The starting design is a nanobody (VHH) directed at a Rieske domain-containing protein. All structures and binding effects described here are inferred by computation, not observed in experiments.

Target sequence: MWVKVLDSAPKEGTMVKVTADDKNLFVTMNNGTLYAAENRCPHEDIELTLGCLKGNRVKCSLHGYSFDLVTGDSSEEDVDNMLTYPVKQENNEIYIEV

Starting design: QVQLQESGGGLVQAGGSLRLSCAASGTLDNVAMVGWYRQAPGKEREFVAAILSDGRLVYADSVKGRFTISRDNAKNTVYLQMNSLKPEDTAVYYCAVWDEDRDEGIYIGYWGQGTQVTVSS

Modelled complex:
């Protein structure tokens, strides 16, 4: 199910908190590509939007573990992966499939 | 605009203690997290301690049991009590505050200028 979450794409390099189907997610524009994921660091249960983007990864603000925007792969073997979600832009609006 | 001012750094011998303070000025709408970070020469800035919006205290493994973060809401001040200091704790210490902009759905991070802590052996 595609849920509208934003009226327009985030600015390049920003992470915007959104809610879809009662899930705390974020949308980001990184190097011209949209990504969406659960807004939760698997290690500390803290919002990833408190962190930063570095390369094609989001870096958690606490211990600095990072997660791939495409795959969700964690930088650490003993830390669970970030949950990623399909995202699209249609008529300037942003949708996430939940 | 929010400004952060750290104080309490200095030179101390190994095994000693220091208490860092971070006073915040300006208007904060909704503080999501306050914390302390440090940066040693030639290294990346690293996390030390934080107070989350739900009240949880989180510490880096290297400082657990030696450092204590706290805040005084009446004085709008965050503290870092550093005990049993080691030469490895030598760094510039920064306080940071994240405020939520609920209209834009983003967090805004504010950083202090830093205070030097030097631990001699």

Numbering is sequential along each chain rather than by an antibody scheme. In the binder's CDR3, Y107 lies against target K17, E47, T49 and L50, and W98 also meets L50. Binder E100 and G105 engage target K17, while I106 rests on target V16.

In CDR2, L52 contacts target I46, R56 hydrogen-bonds to the backbone of target E44 and D45, and V58 sits against target E44 and L62. Binder M33 and F47 also touch L62. From the framework, Y37 hydrogen-bonds to the backbone of target S61, and the binder's own E44 forms salt bridges with target K54 and K59. Each design is compared with its parent, the best design so far.

## Design 1

Y to L at position 107 is flagged for a large predicted loss of affinity. The tyrosine hydrogen-bonds to target K17 and E47, whereas leucine has neither its hydroxyl nor its ring. The variant cannot be placed reliably, so its new contacts are unknown.

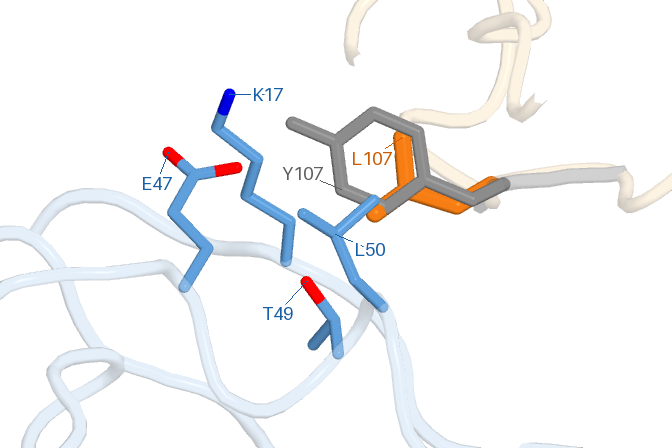
Y to L at position 107, with the old side chain in gray, the new one in orange and target K17, E47, T49 and L50 in blue. Only one of the repeated predictions is pictured each time, with dashes for its possible hydrogen bonds; some don't hold up in repeat predictions, and the text doesn't count them.

## Design 2

For E to W at position 104, the computed verdict is strongly detrimental. The glutamate only grazes target V16, and the variant has no dependable binding mode. The contacts do not explain so large an effect.

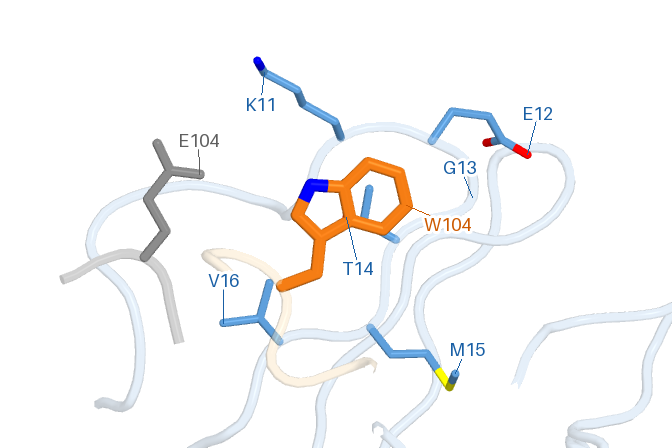
E to W at position 104, overlaid on the parent's pose, with target K11, E12, G13, T14, M15 and V16.

## Design 3

The binder is altered by V to H at position 58, and its modelled grip tightens. Histidine keeps valine's packing against target L62 and replaces a nonpolar contact with target E44 by a hydrogen bond, although binder R56 loses its bond to that residue's backbone. A polar ring plausibly suits a site bordered by both a leucine and a carboxylate. This design becomes the parent.

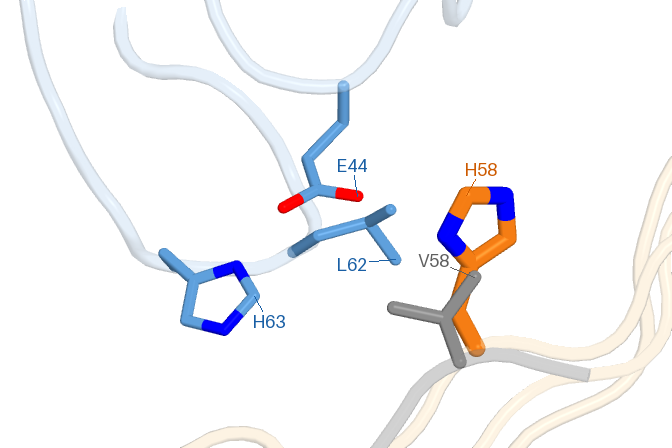
V to H at position 58, with target E44, L62 and H63.

## Design 4

With R to N at position 56 and Y to R at position 107 installed, the design is expected to be a far inferior binder. In the parent, R56 makes a salt bridge and a backbone hydrogen bond with target D45, and Y107 links target K17 and E47. No reliable complex emerges. Asparagine cannot form the salt bridge and arginine may repel K17, but the two effects cannot be separated.

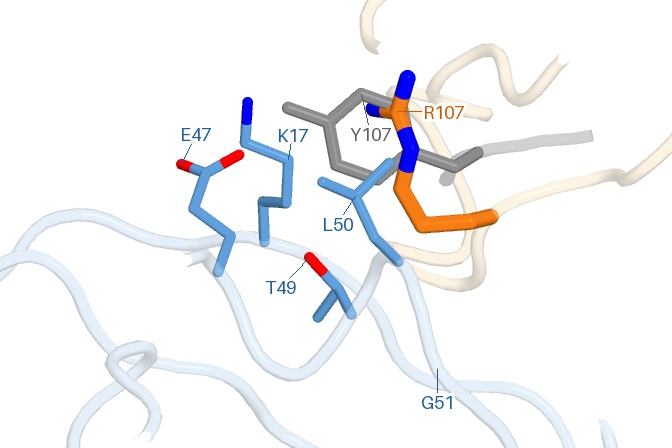
Y to R at position 107, overlaid on the parent's pose, with target K17, E47, T49, L50 and G51.

## Design 5

Against the parent, Y to F at position 107 is predicted to be far worse. Phenylalanine lacks only the hydroxyl, yet the binder's placement becomes uncertain. This suggests that tyrosine's hydrogen bonds to target K17 and E47 supply something the ring alone cannot.

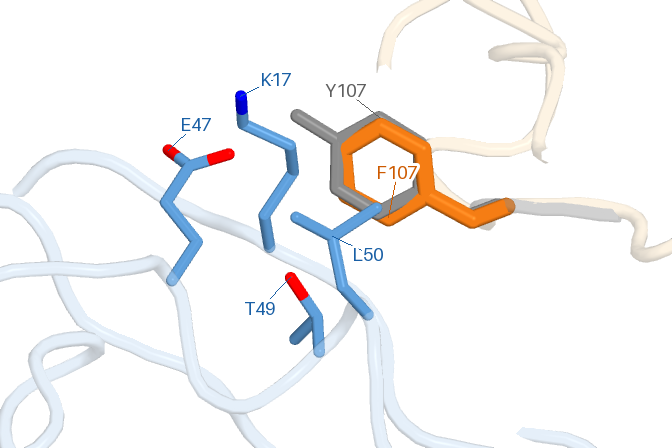
Y to F at position 107, with target K17, E47, T49 and L50.

## Design 6

The prediction marks Y to Q at position 107 as affinity-reducing. Glutamine still packs against target K17, T49 and L50 and hydrogen-bonds to E47, adding bonds to T49 and the L50 backbone. It loses the bond to K17 and the packing against E47. Its polar contacts may explain why it costs less than phenylalanine, though they do not replace tyrosine's.

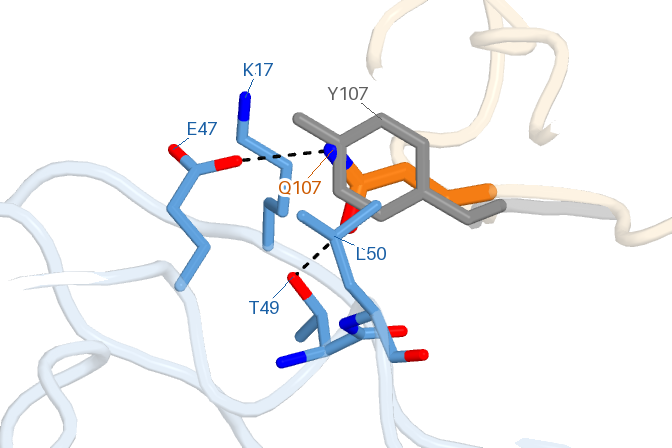
Y to Q at position 107, with target K17, E47, T49 and L50.

## Design 7

W to M at position 98 is flagged for a predicted loss of affinity. Methionine still touches target L50 but cannot donate the hydrogen bond that tryptophan makes to its backbone. Binder M33 also loses a contact with L50. Hydrophobic contact alone seems a poor substitute for the indole ring.

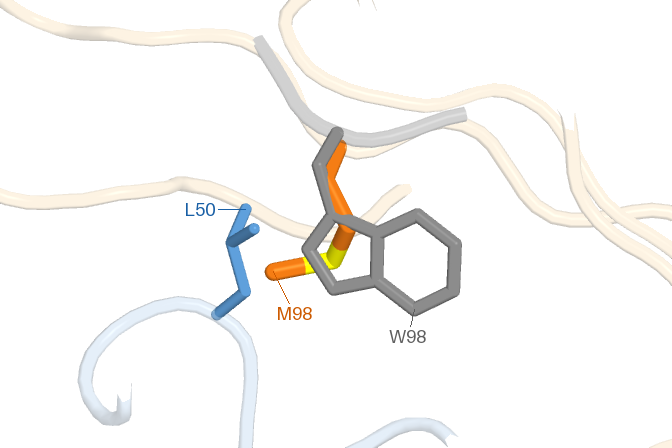
W to M at position 98, with target L50.

## Design 8

For E to W at position 104, now on the parent carrying H58, the computed verdict is again strongly detrimental. Glutamate's marginal contact with target V16 offers no explanation, and the variant has no trustworthy placement. The added bulk or lost charge may disturb CDR3.

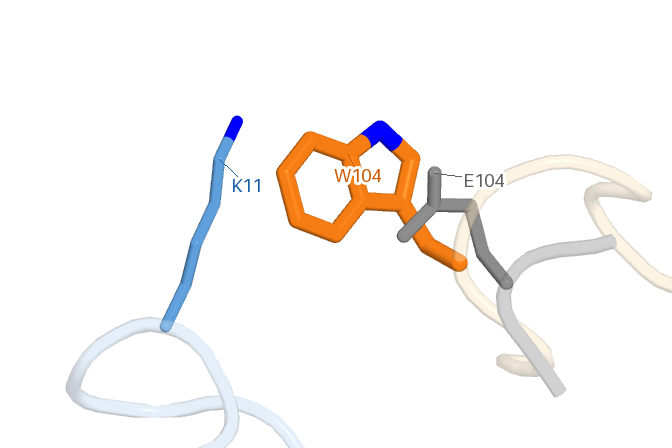
E to W at position 104, with target K11.

## Design 9

The binder is altered by Y to K at position 59 and E to I at position 100, and its modelled grip loosens greatly. Position 59 only brushes target H63, before and after. Isoleucine gives up the salt bridge from binder E100 to target K17 and scarcely reaches that lysine. This is the visible change, but the pair does not show which mutation is responsible.

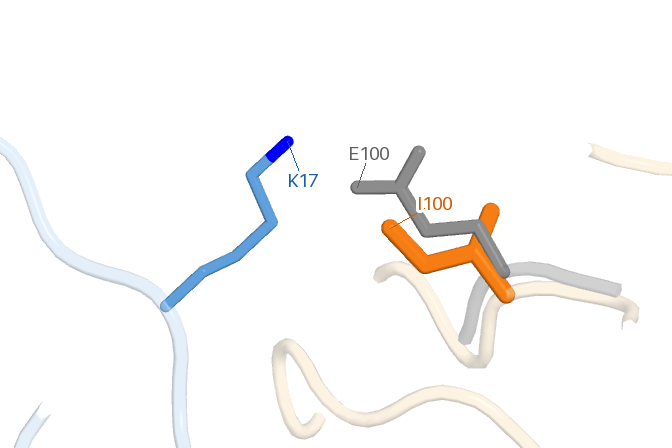
E to I at position 100, with target K17.

## Design 10

With W to E at position 98 installed, the design is expected to bind far more weakly. Tryptophan packs against target L50 and bonds to its backbone, while the variant yields no credible complex. Glutamate probably fails in both roles, since its carboxylate is neither hydrophobic nor a hydrogen-bond donor.

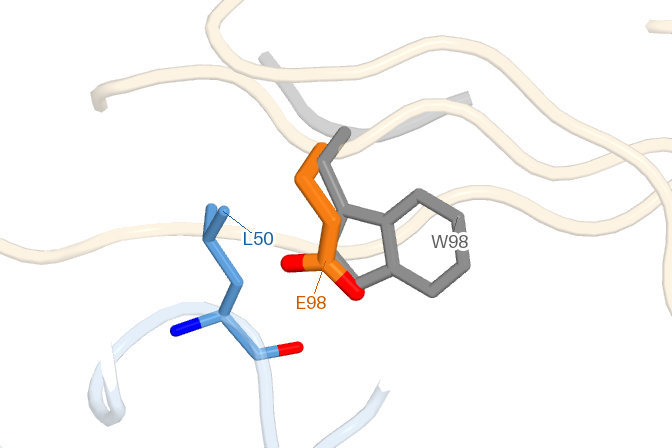
W to E at position 98, with target L50.

## Design 11

Relative to the parent, A to N at position 32 with L to R at position 52 is computed to be far worse. Binder A32 lightly touches target L50, and L52 rests against target I46. The new contacts cannot be assigned with confidence. Both mutations put larger, polar side chains near hydrophobic residues, and either could be at fault.

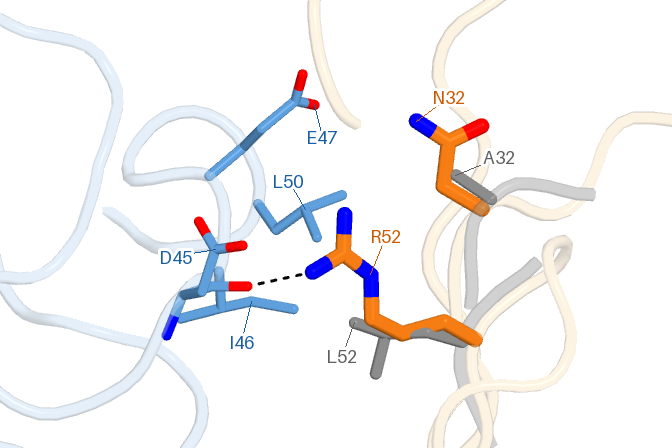
L to R at position 52 and A to N at position 32, with target D45, I46, E47 and L50.

## Design 12

I to F at position 106 with Y to W at position 107 is predicted to be strongly affinity-reducing. The parent's isoleucine lies on target V16 and its tyrosine bonds to target K17 and E47, but the variant cannot be positioned reliably. The larger rings may fit poorly, and the missing hydroxyl may contribute.

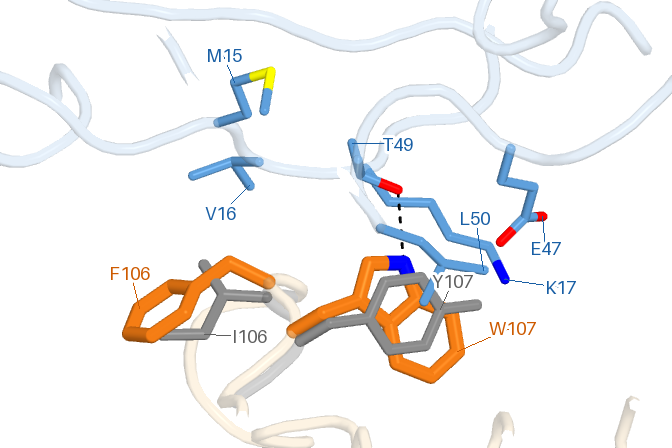
Y to W at position 107 and I to F at position 106, with target M15, V16, K17, E47, T49 and L50.

## Design 13

D to E at position 99 with G to Q at position 109 is flagged for a predicted gain in affinity. Position 99 makes no lasting contact with the target as either residue. Glutamine just reaches target L50 and G51, where glycine had no steady contact. So faint a change does not clearly explain the gain, and neither mutation can be credited alone. Both pass into the new parent, joining H58.

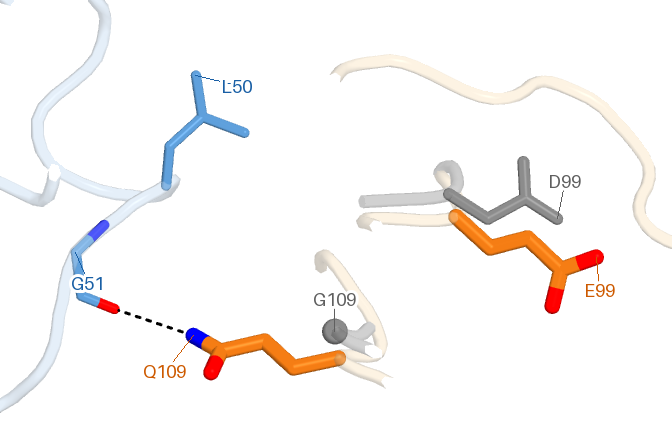
G to Q at position 109 and D to E at position 99, with target L50 and G51.

## Design 14

For G to N at position 105, the computed verdict is beneficial. The backbone-to-backbone hydrogen bond with target K17 persists, and the new side chain packs against that lysine, as binder E100 now does too. Enclosing K17 more fully probably accounts for the gain. This design becomes the parent.

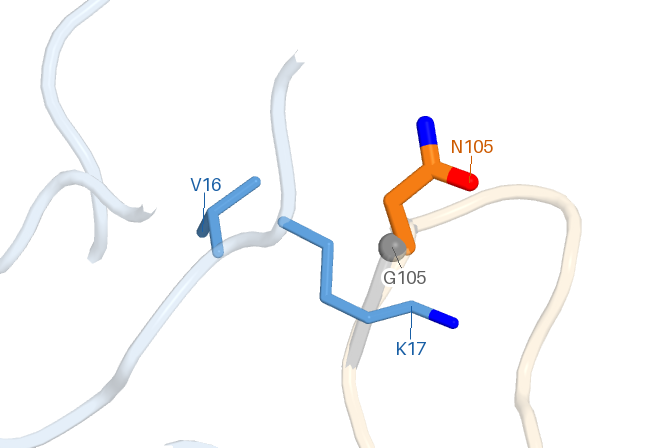
G to N at position 105, with target V16 and K17.

## Design 15

The new parent is altered by Y to F at position 107, and its modelled grip loosens sharply. The ring still lies against target K17, E47, T49 and L50, but the hydrogen bonds to K17 and E47 disappear, as does the packing of binder E100 against K17. With the ring's contacts preserved, the result points to the hydroxyl.

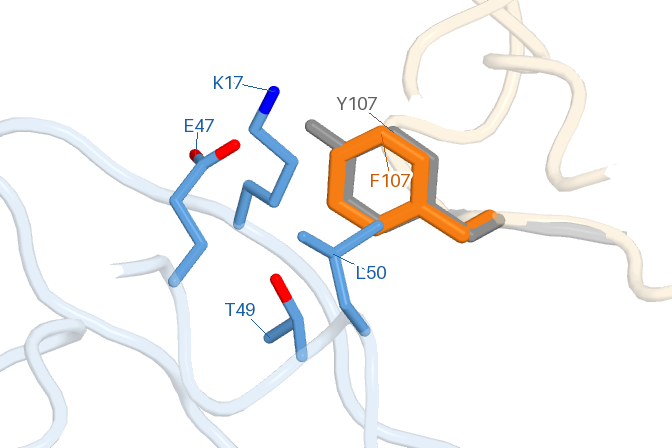
Y to F at position 107, with target K17, E47, T49 and L50.

## Design 16

With W to E at position 98 and I to V at position 106 installed, the design is expected to be a much poorer binder. The original residues contact target L50 and V16 respectively, and the variant has no dependable placement. Glutamate alone is very costly in design 10 and could suffice here, leaving valine's effect unknown.

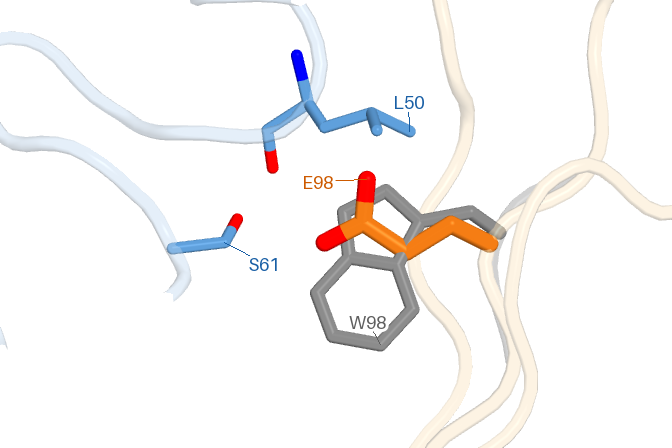
W to E at position 98, with target L50 and S61.

## Design 17

Against the parent, E to L at position 100 is predicted to be about equivalent. Glutamate packs against target K17 and forms a salt bridge with it, whereas leucine hardly touches it. The bridge therefore appears dispensable in this parent, which cautions against blaming design 9 on its loss alone. The mutation is not carried forward.

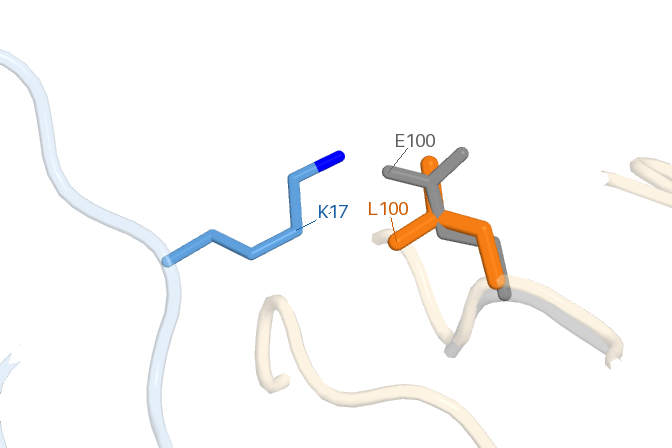
E to L at position 100, with target K17.

## Design 18

The prediction marks I to F at position 106 as affinity-reducing. Isoleucine's packing against target V16 gives way to a glancing contact with target M15, and binder E100 no longer packs against target K17. The compact, branched side chain seems to fit here better than a rigid ring.

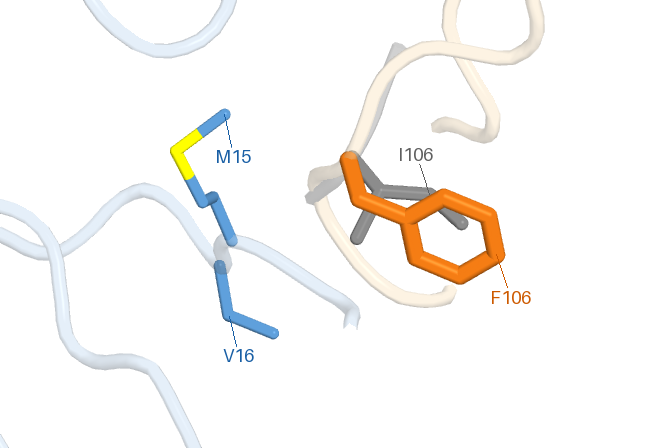
I to F at position 106, with target M15 and V16.

## The final design

Design 14 is the best overall and is predicted to be far better than the start. It carries V to H at position 58, D to E at position 99, G to N at position 105 and G to Q at position 109. Its interface is modelled with confidence, and in it binder Q109 hydrogen-bonds to the backbone of target G51.

Final sequence: QVQLQESGGGLVQAGGSLRLSCAASGTLDNVAMVGWYRQAPGKEREFVAAILSDGRLHYADSVKGRFTISRDNAKNTVYLQMNSLKPEDTAVYYCAVWEEDRDENIYIQYWGQGTQVTVSS

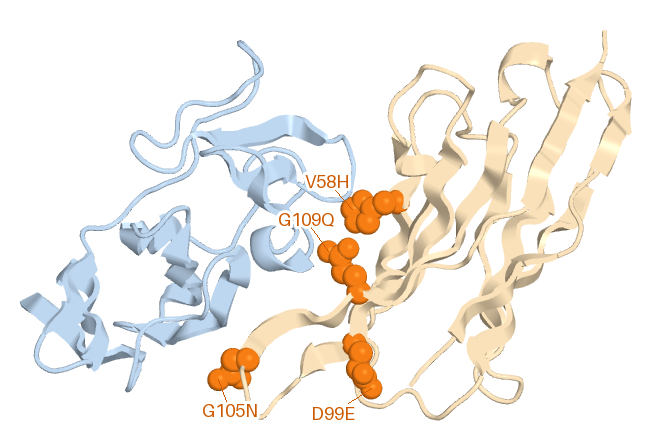
The final complex, with the target in pale blue, the binder in pale orange and side chains that differ from the start as orange spheres.

## What the target wants from a binder

The predictions favor side chains that pack and hydrogen-bond at once: tyrosine at binder position 107 for target K17 and E47, tryptophan at 98 for target L50, and histidine at 58 for target E44 and L62. They also favor asparagine over glycine at 105, isoleucine over phenylalanine at 106, and E99 with Q109 as a pair. Position 100 accepts leucine in place of glutamate.

Binder L52 and R56 contact target I46 and D45 and are best retained, although they are changed only alongside other mutations. Binder M33, Y37, E44 and F47 complete the modelled interface but are untested. The predictions argue against removing the hydroxyl at 107, placing methionine or especially glutamate at 98, and introducing tryptophan at 104, even though that position hardly contacts the target.